A leucine on a strand near the C-terminus was the landmark of this site: the starting nanobody reached it with all three CDRs, touching its side chain and hydrogen-bonding to its backbone. The target was a PilZ domain-containing protein from Pseudomonadota.

Target sequence: MKDTHRIEPREQVTLSLQLIGGGSGVIRDISASGLYFETDSEQQVGSLIDFEIELDTPGGPMKFKAQGQIVRIEPQGGRAGVGVKLLASRLVPVE

Starting nanobody: EVQLQASGGGFVQPGGSLRLSCAASGYTLSDYPVGWFRQAPGKEREFVSAINPPSVGGTYYADSVKGRFTISRDNSKNTVYLQMNSLRAEDTATYYCAPIDLEYLRYRAQGLDYWGQGTQVTVSS

A model of the two together, with the target as the first chain:
């Protein structure tokens, strides 16, 4: 028959991070050494941030808990775009 | 590129045991959390177990396998193991291992398969 109706079988999953101490961000890009997120929270180049990313996977949610250093900040449509170099990470359970 | 190899799968009767291995080249697995995941036909990939770096410690299990599966690490062989006991038909799946690093997160965000090849575990009477 003919119709291969295309719904992408795997949509991109938007990941968010929660800043320890308050605030959140939407992750826009991930590289081998870091990530880039958009946020309303004030950030400063050179600062260390601690954050969590919840991994909602069937079988049990986990958190990717990490520390990074902010290496750049740029405007992104009224929000801040923040580049972070990852320094450390671990998994922890979601309570 | 991640070069992890899961192995040790096979055919086993209910109640039986298998030990899966996750070995890496070019990586020091003790620097990363390592996770085991599985995917049965027609189902979403699900978390099975994880082990943190020795410096942090901690092991974690999905509720469906807790008490039956044990994850462990042998740093001298750069290998992580999943000992599976009291196997059930619902454990039938392809099992994958992966370091939980930024590359894992990137693939997750893109909806892409990160694990490469897995090892098949089939539990049937």
């Amino acid at each position: 028959m003919k119709d291969t109706h295309r719904i992408e079988p795997r949509e991109q999953v938007t990941l968010s991070l929660q800043l320890i101490g308050g605030g959140s961000g939407v992750i826009r890009d991930i590289s081998a050494s870091g990530l880039y997120f958009e946020t309303d929270s004030e950030q400063q180049v050179g600062s260390l941030i601690d954050f969590e990313i919840e991994l909602d996977t069937p079988g049990g949610p986990m958190k990717f808990k990490a520390q990074g250093q902010i290496v750049r900040i740029e405007p992104q449509g009224g929000r801040a775009g923040v580049g972070v170099k990852l320094l450390a990470s671990r998994l922890v359970p979601v309570e | 590129e991640v070069q992890l190899q899961a192995s040790g799968g096979g055919f086993v009767q209910p109640g039986g045991s298998l030990r899966l291995s996750c070995a890496a080249s070019g990586y020091t697995l003790s620097d990363y959390p390592v996770g085991w995941f599985r995917q049965a036909p027609g189902k979403e990939r699900e978390f099975v177990s994880a082990i943190n770096p020795p410096s942090v410690g901690g092991t974690y299990y999905a509720d469906s396998v807790k008490g039956r599966f044990t994850i462990s690490r042998d740093n001298s062989k750069n290998t992580v193991y999943l000992q599976m006991n009291s196997l059930r038909a619902e454990d039938t799946a392809t099992y994958y291992c992966a370091p939980i690093d930024l590359e894992y997160l990137r693939y997750r965000a893109q909806g892409l398969d990160y694990w490469g090849q897995g090892t098949q575990v089939t539990v049937s009477s």

Every verdict on binding here came from scoring the interfaces of predicted structures, so neither structures nor outcomes were measured. Numbering runs sequentially along each chain, without an antibody scheme. Each variant was built on the current lead and compared with it, beginning with the starting design.

## Variant 1: L105M

L105M in CDR3 left predicted binding essentially unchanged. Leucine had rested against target L55 and F64, and methionine kept both partners, while binder E103 picked up a contact with target A32. One hydrophobic side chain apparently stood in for the other, and the change was not kept.

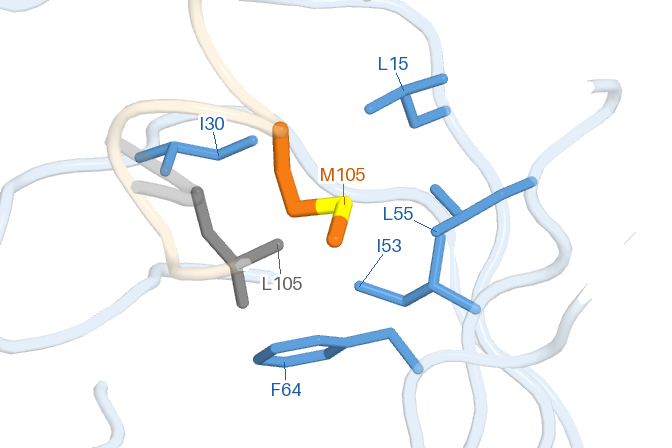
L105M near target I53, L55 and F64, with the old side chain gray, the new one orange and target residues blue. In every panel, a dashed line is a polar contact in that particular model; a bond that most other predictions lack is treated as absent in the text.

## Variant 2: L102Y

The CDR3 change L102Y ranked far lower than the current lead. Leucine had nestled among target I30, A32, S33, G34 and L86, whereas the tyrosine variant could not be placed reliably. The larger ring and its hydroxyl probably did not fit that niche.

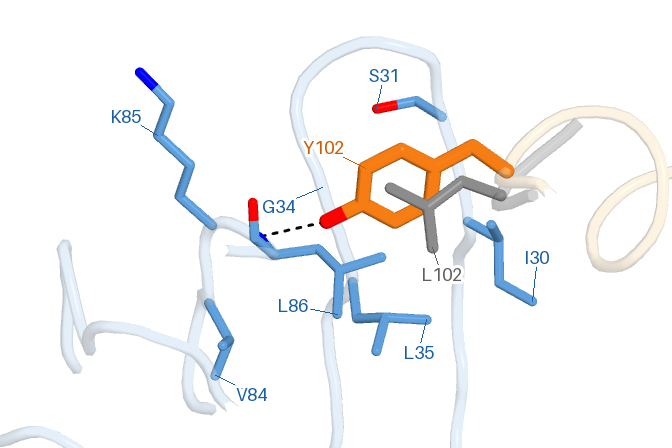
L102Y with target I30, G34, L35 and L86.

## Variant 3: G111N

With G111N, also in CDR3, the design scored about the same. Glycine had only grazed target R10 and E11, and asparagine merely brushed E11, so the added amide found no substantial partner.

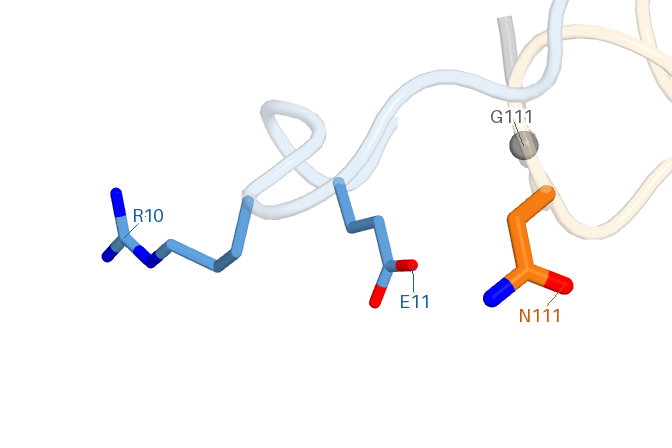
G111N beside target R10 and E11.

## Variant 4: R106K

R106K in CDR3 was computed to be neutral. Arginine and lysine both lay against target I30. Each has a flexible hydrocarbon stem and a positive tip, which likely made them interchangeable here.

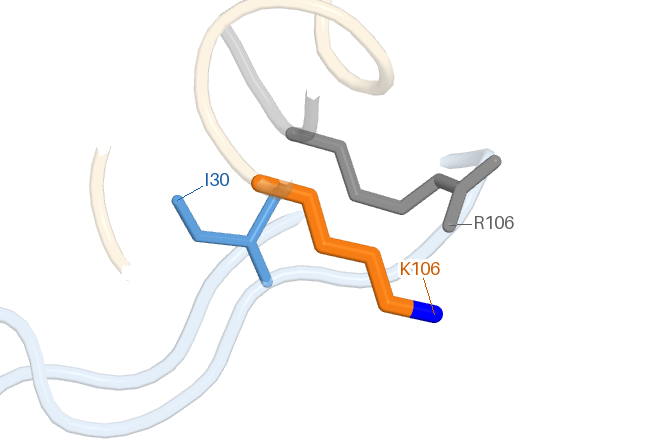
R106K next to target I30.

## Variant 5: D101E

Predicted binding held steady with the CDR3 change D101E. Both acidic residues made only glancing contact with target F64, and the extra methylene brought no new interaction.

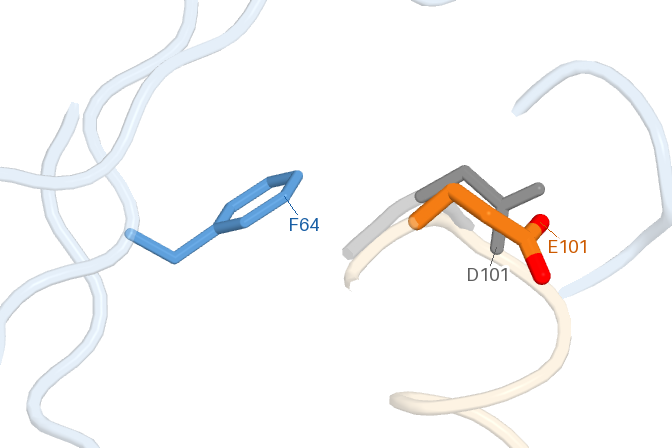
D101E and target F64.

## Variant 6: R106L

R106L scored below the current lead. Leucine still touched target I30, as arginine had, so that contact did not explain the drop. Since lysine had been tolerated, the loss of charge or reach was a plausible cause.

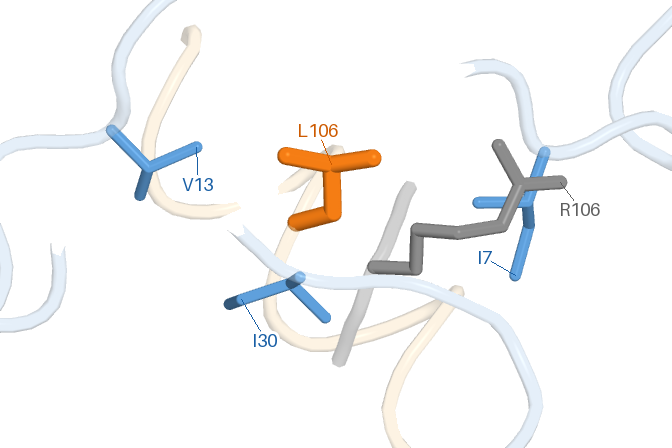
R106L with target I7, V13 and I30.

## Variant 7: L105E

Predicted binding was far weaker with L105E. Leucine had sat against target L55 and F64, but glutamate gave no trustworthy model of the complex. Unlike methionine, it would have put a charge among nonpolar side chains, probably shedding water with nothing to compensate.

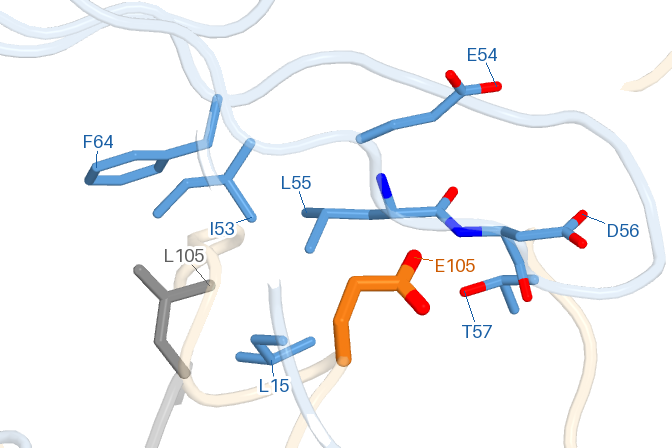
L105E laid onto the earlier design's pose, near target I53, L55 and F64.

## Variant 8: R106F

R106F was computed to be strongly unfavorable. Arginine had leaned on target I30, while the phenylalanine variant had no dependable binding geometry to inspect. A rigid, uncharged ring seemed a poor substitute for a flexible cation, even beside a hydrophobic target residue.

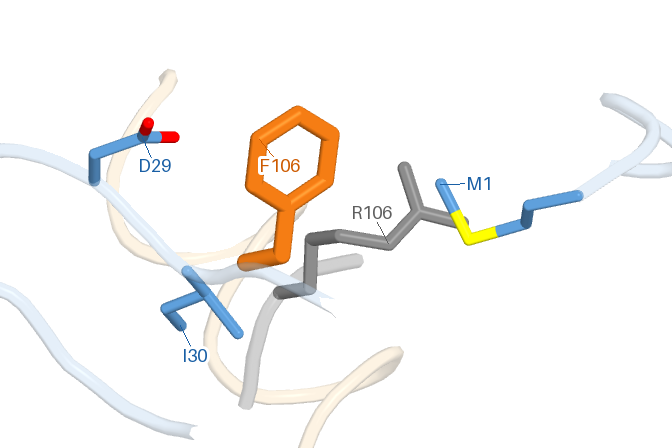
R106F with target M1, D29 and I30.

## Variant 9: G111S

G111S reduced predicted binding. Glycine's faint contacts with target R10 and E11 disappeared, and serine found no lasting partner. Binder E103 gained a contact with target A32, but hydrogen bonds were lost from binder F47, R108 and A109 to target P58, T57 and V13, respectively. Serine may have disturbed how the loop sat, although the neutral asparagine result argued against a strict need for glycine.

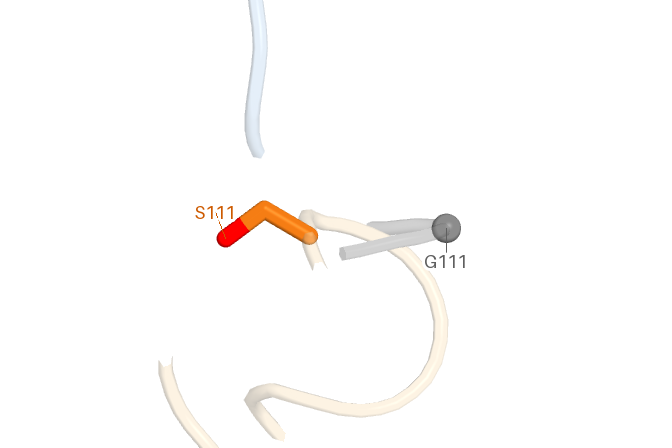
G111S with the old binder laid onto the new pose and no target residue close enough to draw.

## Variant 10: I100P

The CDR3 change I100P scored far below the current lead. Isoleucine had pressed on target L91, and with proline the nanobody's placement became uncertain. Proline restricts the backbone and lacks an amide hydrogen, so it may have distorted the loop as well as removing hydrophobic reach.

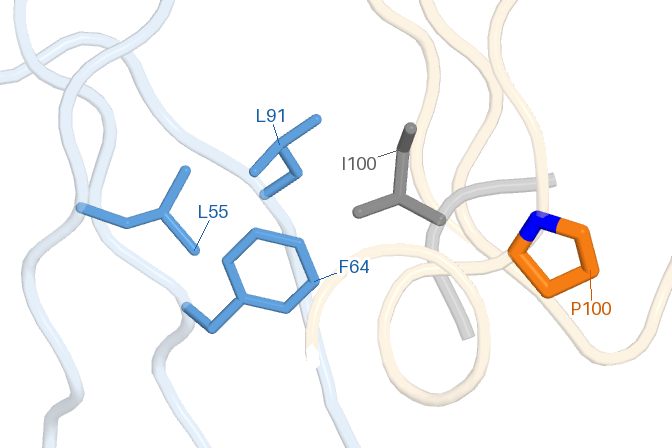
I100P near target L55, F64 and L91.

## Variant 11: Y104H

Y104H in CDR3 ranked level with the current lead. Tyrosine had skimmed target L55 and T57, while histidine held no consistent contact. Elsewhere, binder I100 gained target F64 and binder A62 lost target G59. The tyrosine appeared to contribute little in this background.

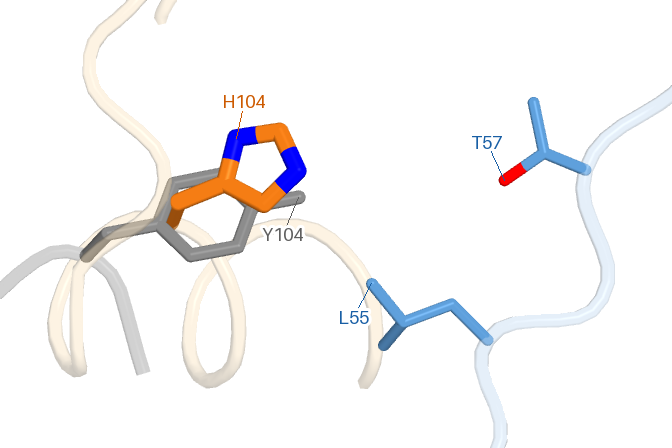
Y104H beside target L55 and T57.

## Variant 12: A50I

A50I in CDR2 made no appreciable difference to predicted binding. Alanine had scarcely reached target L91, whereas isoleucine settled against both M62 and L91. However, the nanobody shifted: its E46 lost target P58, and its F47 lost both the contact with target T57 and the backbone hydrogen bond to P58. The local gain and the framework losses plausibly cancelled.

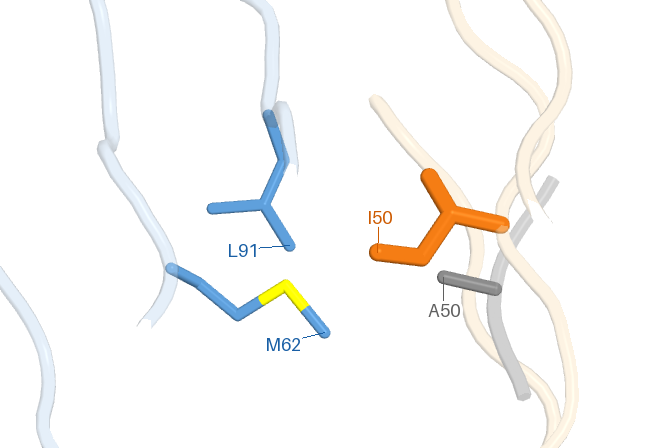
A50I with target M62 and L91.

## Variant 13: N52G

Predicted binding fell sharply with N52G in CDR2. Asparagine had both touched target L91 and hydrogen-bonded to its backbone, and no convincing arrangement emerged with glycine. Removing the side chain probably cost a polar anchor on that strand and may also have loosened the loop.

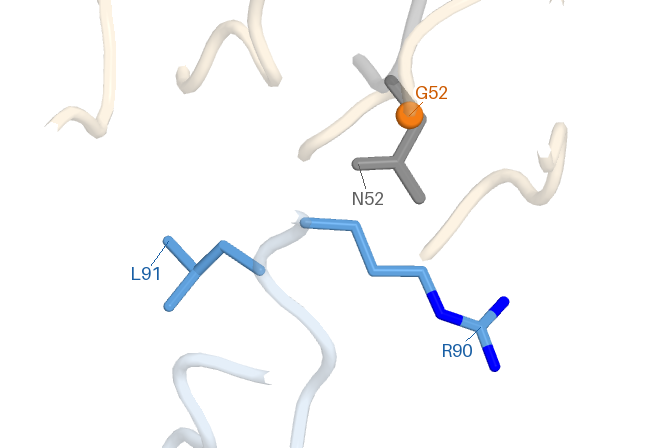
N52G near target R90 and L91.

## Variant 14: R106Y

R106Y ranked lower than the current lead, which was still the starting design. Tyrosine preserved the contact with target I30, but binder F47 lost its contacts with target T57 and M62 and its backbone hydrogen bond to P58. Leucine, phenylalanine and tyrosine had all fallen short where lysine had not, suggesting a preference for a flexible, positive side chain.

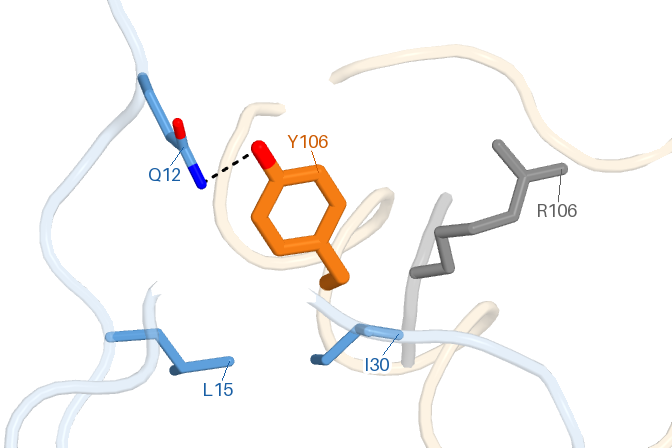
R106Y with target Q12, L15 and I30.

## Variant 15: Y32V

Y32V in CDR1 improved predicted binding, and this variant became the current lead. Neither tyrosine nor valine made a persistent target contact, and the only difference elsewhere was that binder A62 lost target G59. The contacts did not explain the gain.

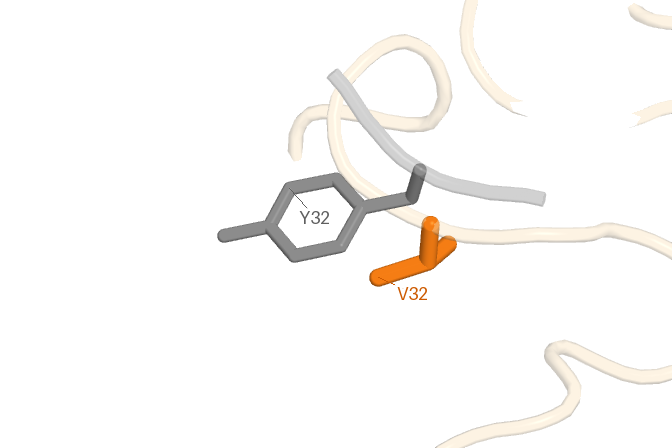
Y32V, with no target residue near enough to be shown.

## Variant 16: Q110L

Added on top of Y32V, the CDR3 change Q110L was computed to be favorable and was carried forward. Glutamine had hardly met target V13, whereas leucine lay against both V13 and E11. A nonpolar side chain likely suited the valine and the hydrocarbon part of the glutamate better than an amide did.

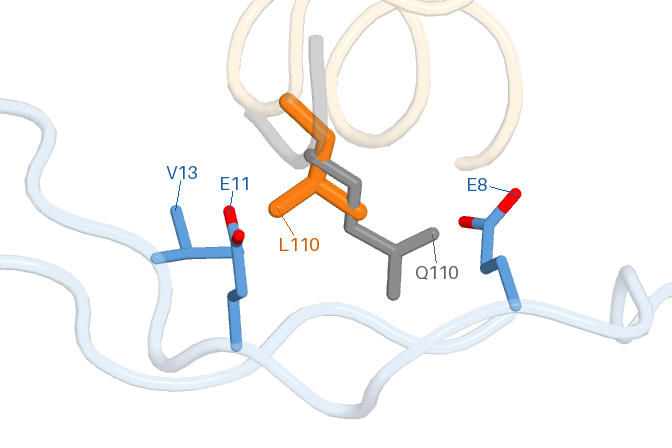
Q110L near target E8, E11 and V13.

## Variant 17: L105I

L105I scored above the current lead, which carried Y32V and Q110L, and was kept. Isoleucine retained leucine's contacts with target L55 and F64 and added I53. Binder Y60 gained a hydrogen bond to the backbone of target L91, and binder E103 both touched target A32 and bonded to its backbone, while binder R108 lost a contact with target L55. With methionine neutral and glutamate strongly unfavorable, the position seemed to need hydrophobicity, with isoleucine's branching providing a better fit.

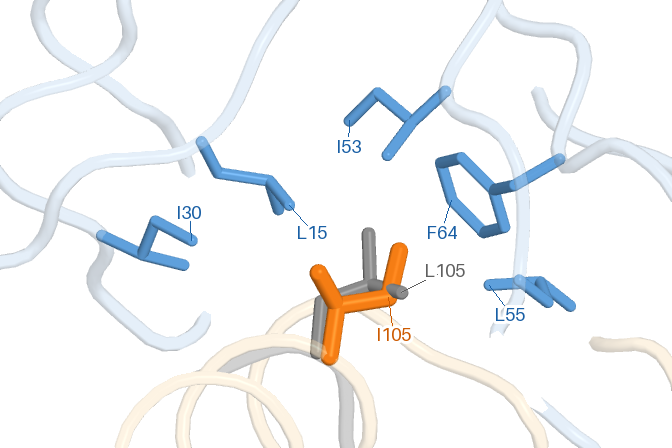
L105I among target L15, I30, I53, L55 and F64.

## The final design

The best design combined Y32V, Q110L and L105I. It ranked far higher than the start, and its interface was predicted with confidence.

Final sequence: EVQLQASGGGFVQPGGSLRLSCAASGYTLSDVPVGWFRQAPGKEREFVSAINPPSVGGTYYADSVKGRFTISRDNSKNTVYLQMNSLRAEDTATYYCAPIDLEYIRYRALGLDYWGQGTQVTVSS

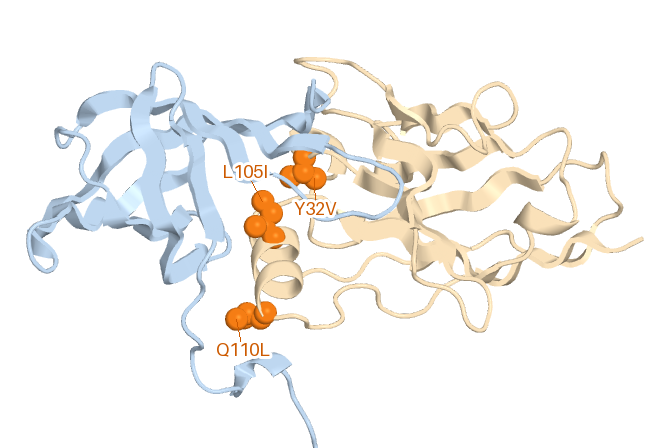
The whole final complex, with the target pale blue, the binder pale orange and side chains that differ from the start as orange spheres.

## What this target wanted

The predictions favored aliphatic CDR3 side chains on the target's hydrophobic surface: binder I100 on target L91, L102 in the niche around target I30 and L86, I105 against target I53, L55 and F64, and L110 beside target V13. At binder position 106, they preferred arginine or lysine, despite the hydrophobic neighbor. Valine was favored over tyrosine at binder position 32, for no evident interface reason.

Hydrogen bonds to the target's backbone surrounded that core in the final model. Binder N52 and Y60 engaged target L91, binder E103 engaged target A32, and binder R108 engaged target D56, while framework F47 held the target loop at P58. Of these binder residues, only N52 was tested directly, and the predictions strongly preferred its amide side chain to glycine.

The changes to avoid in the binder, by these predictions, were tyrosine at 102, a negative charge at 105, proline at 100, glycine at 52, serine at 111, and leucine or aromatic rings at 106. Extra packing brought no predicted benefit when it came at the cost of framework contacts.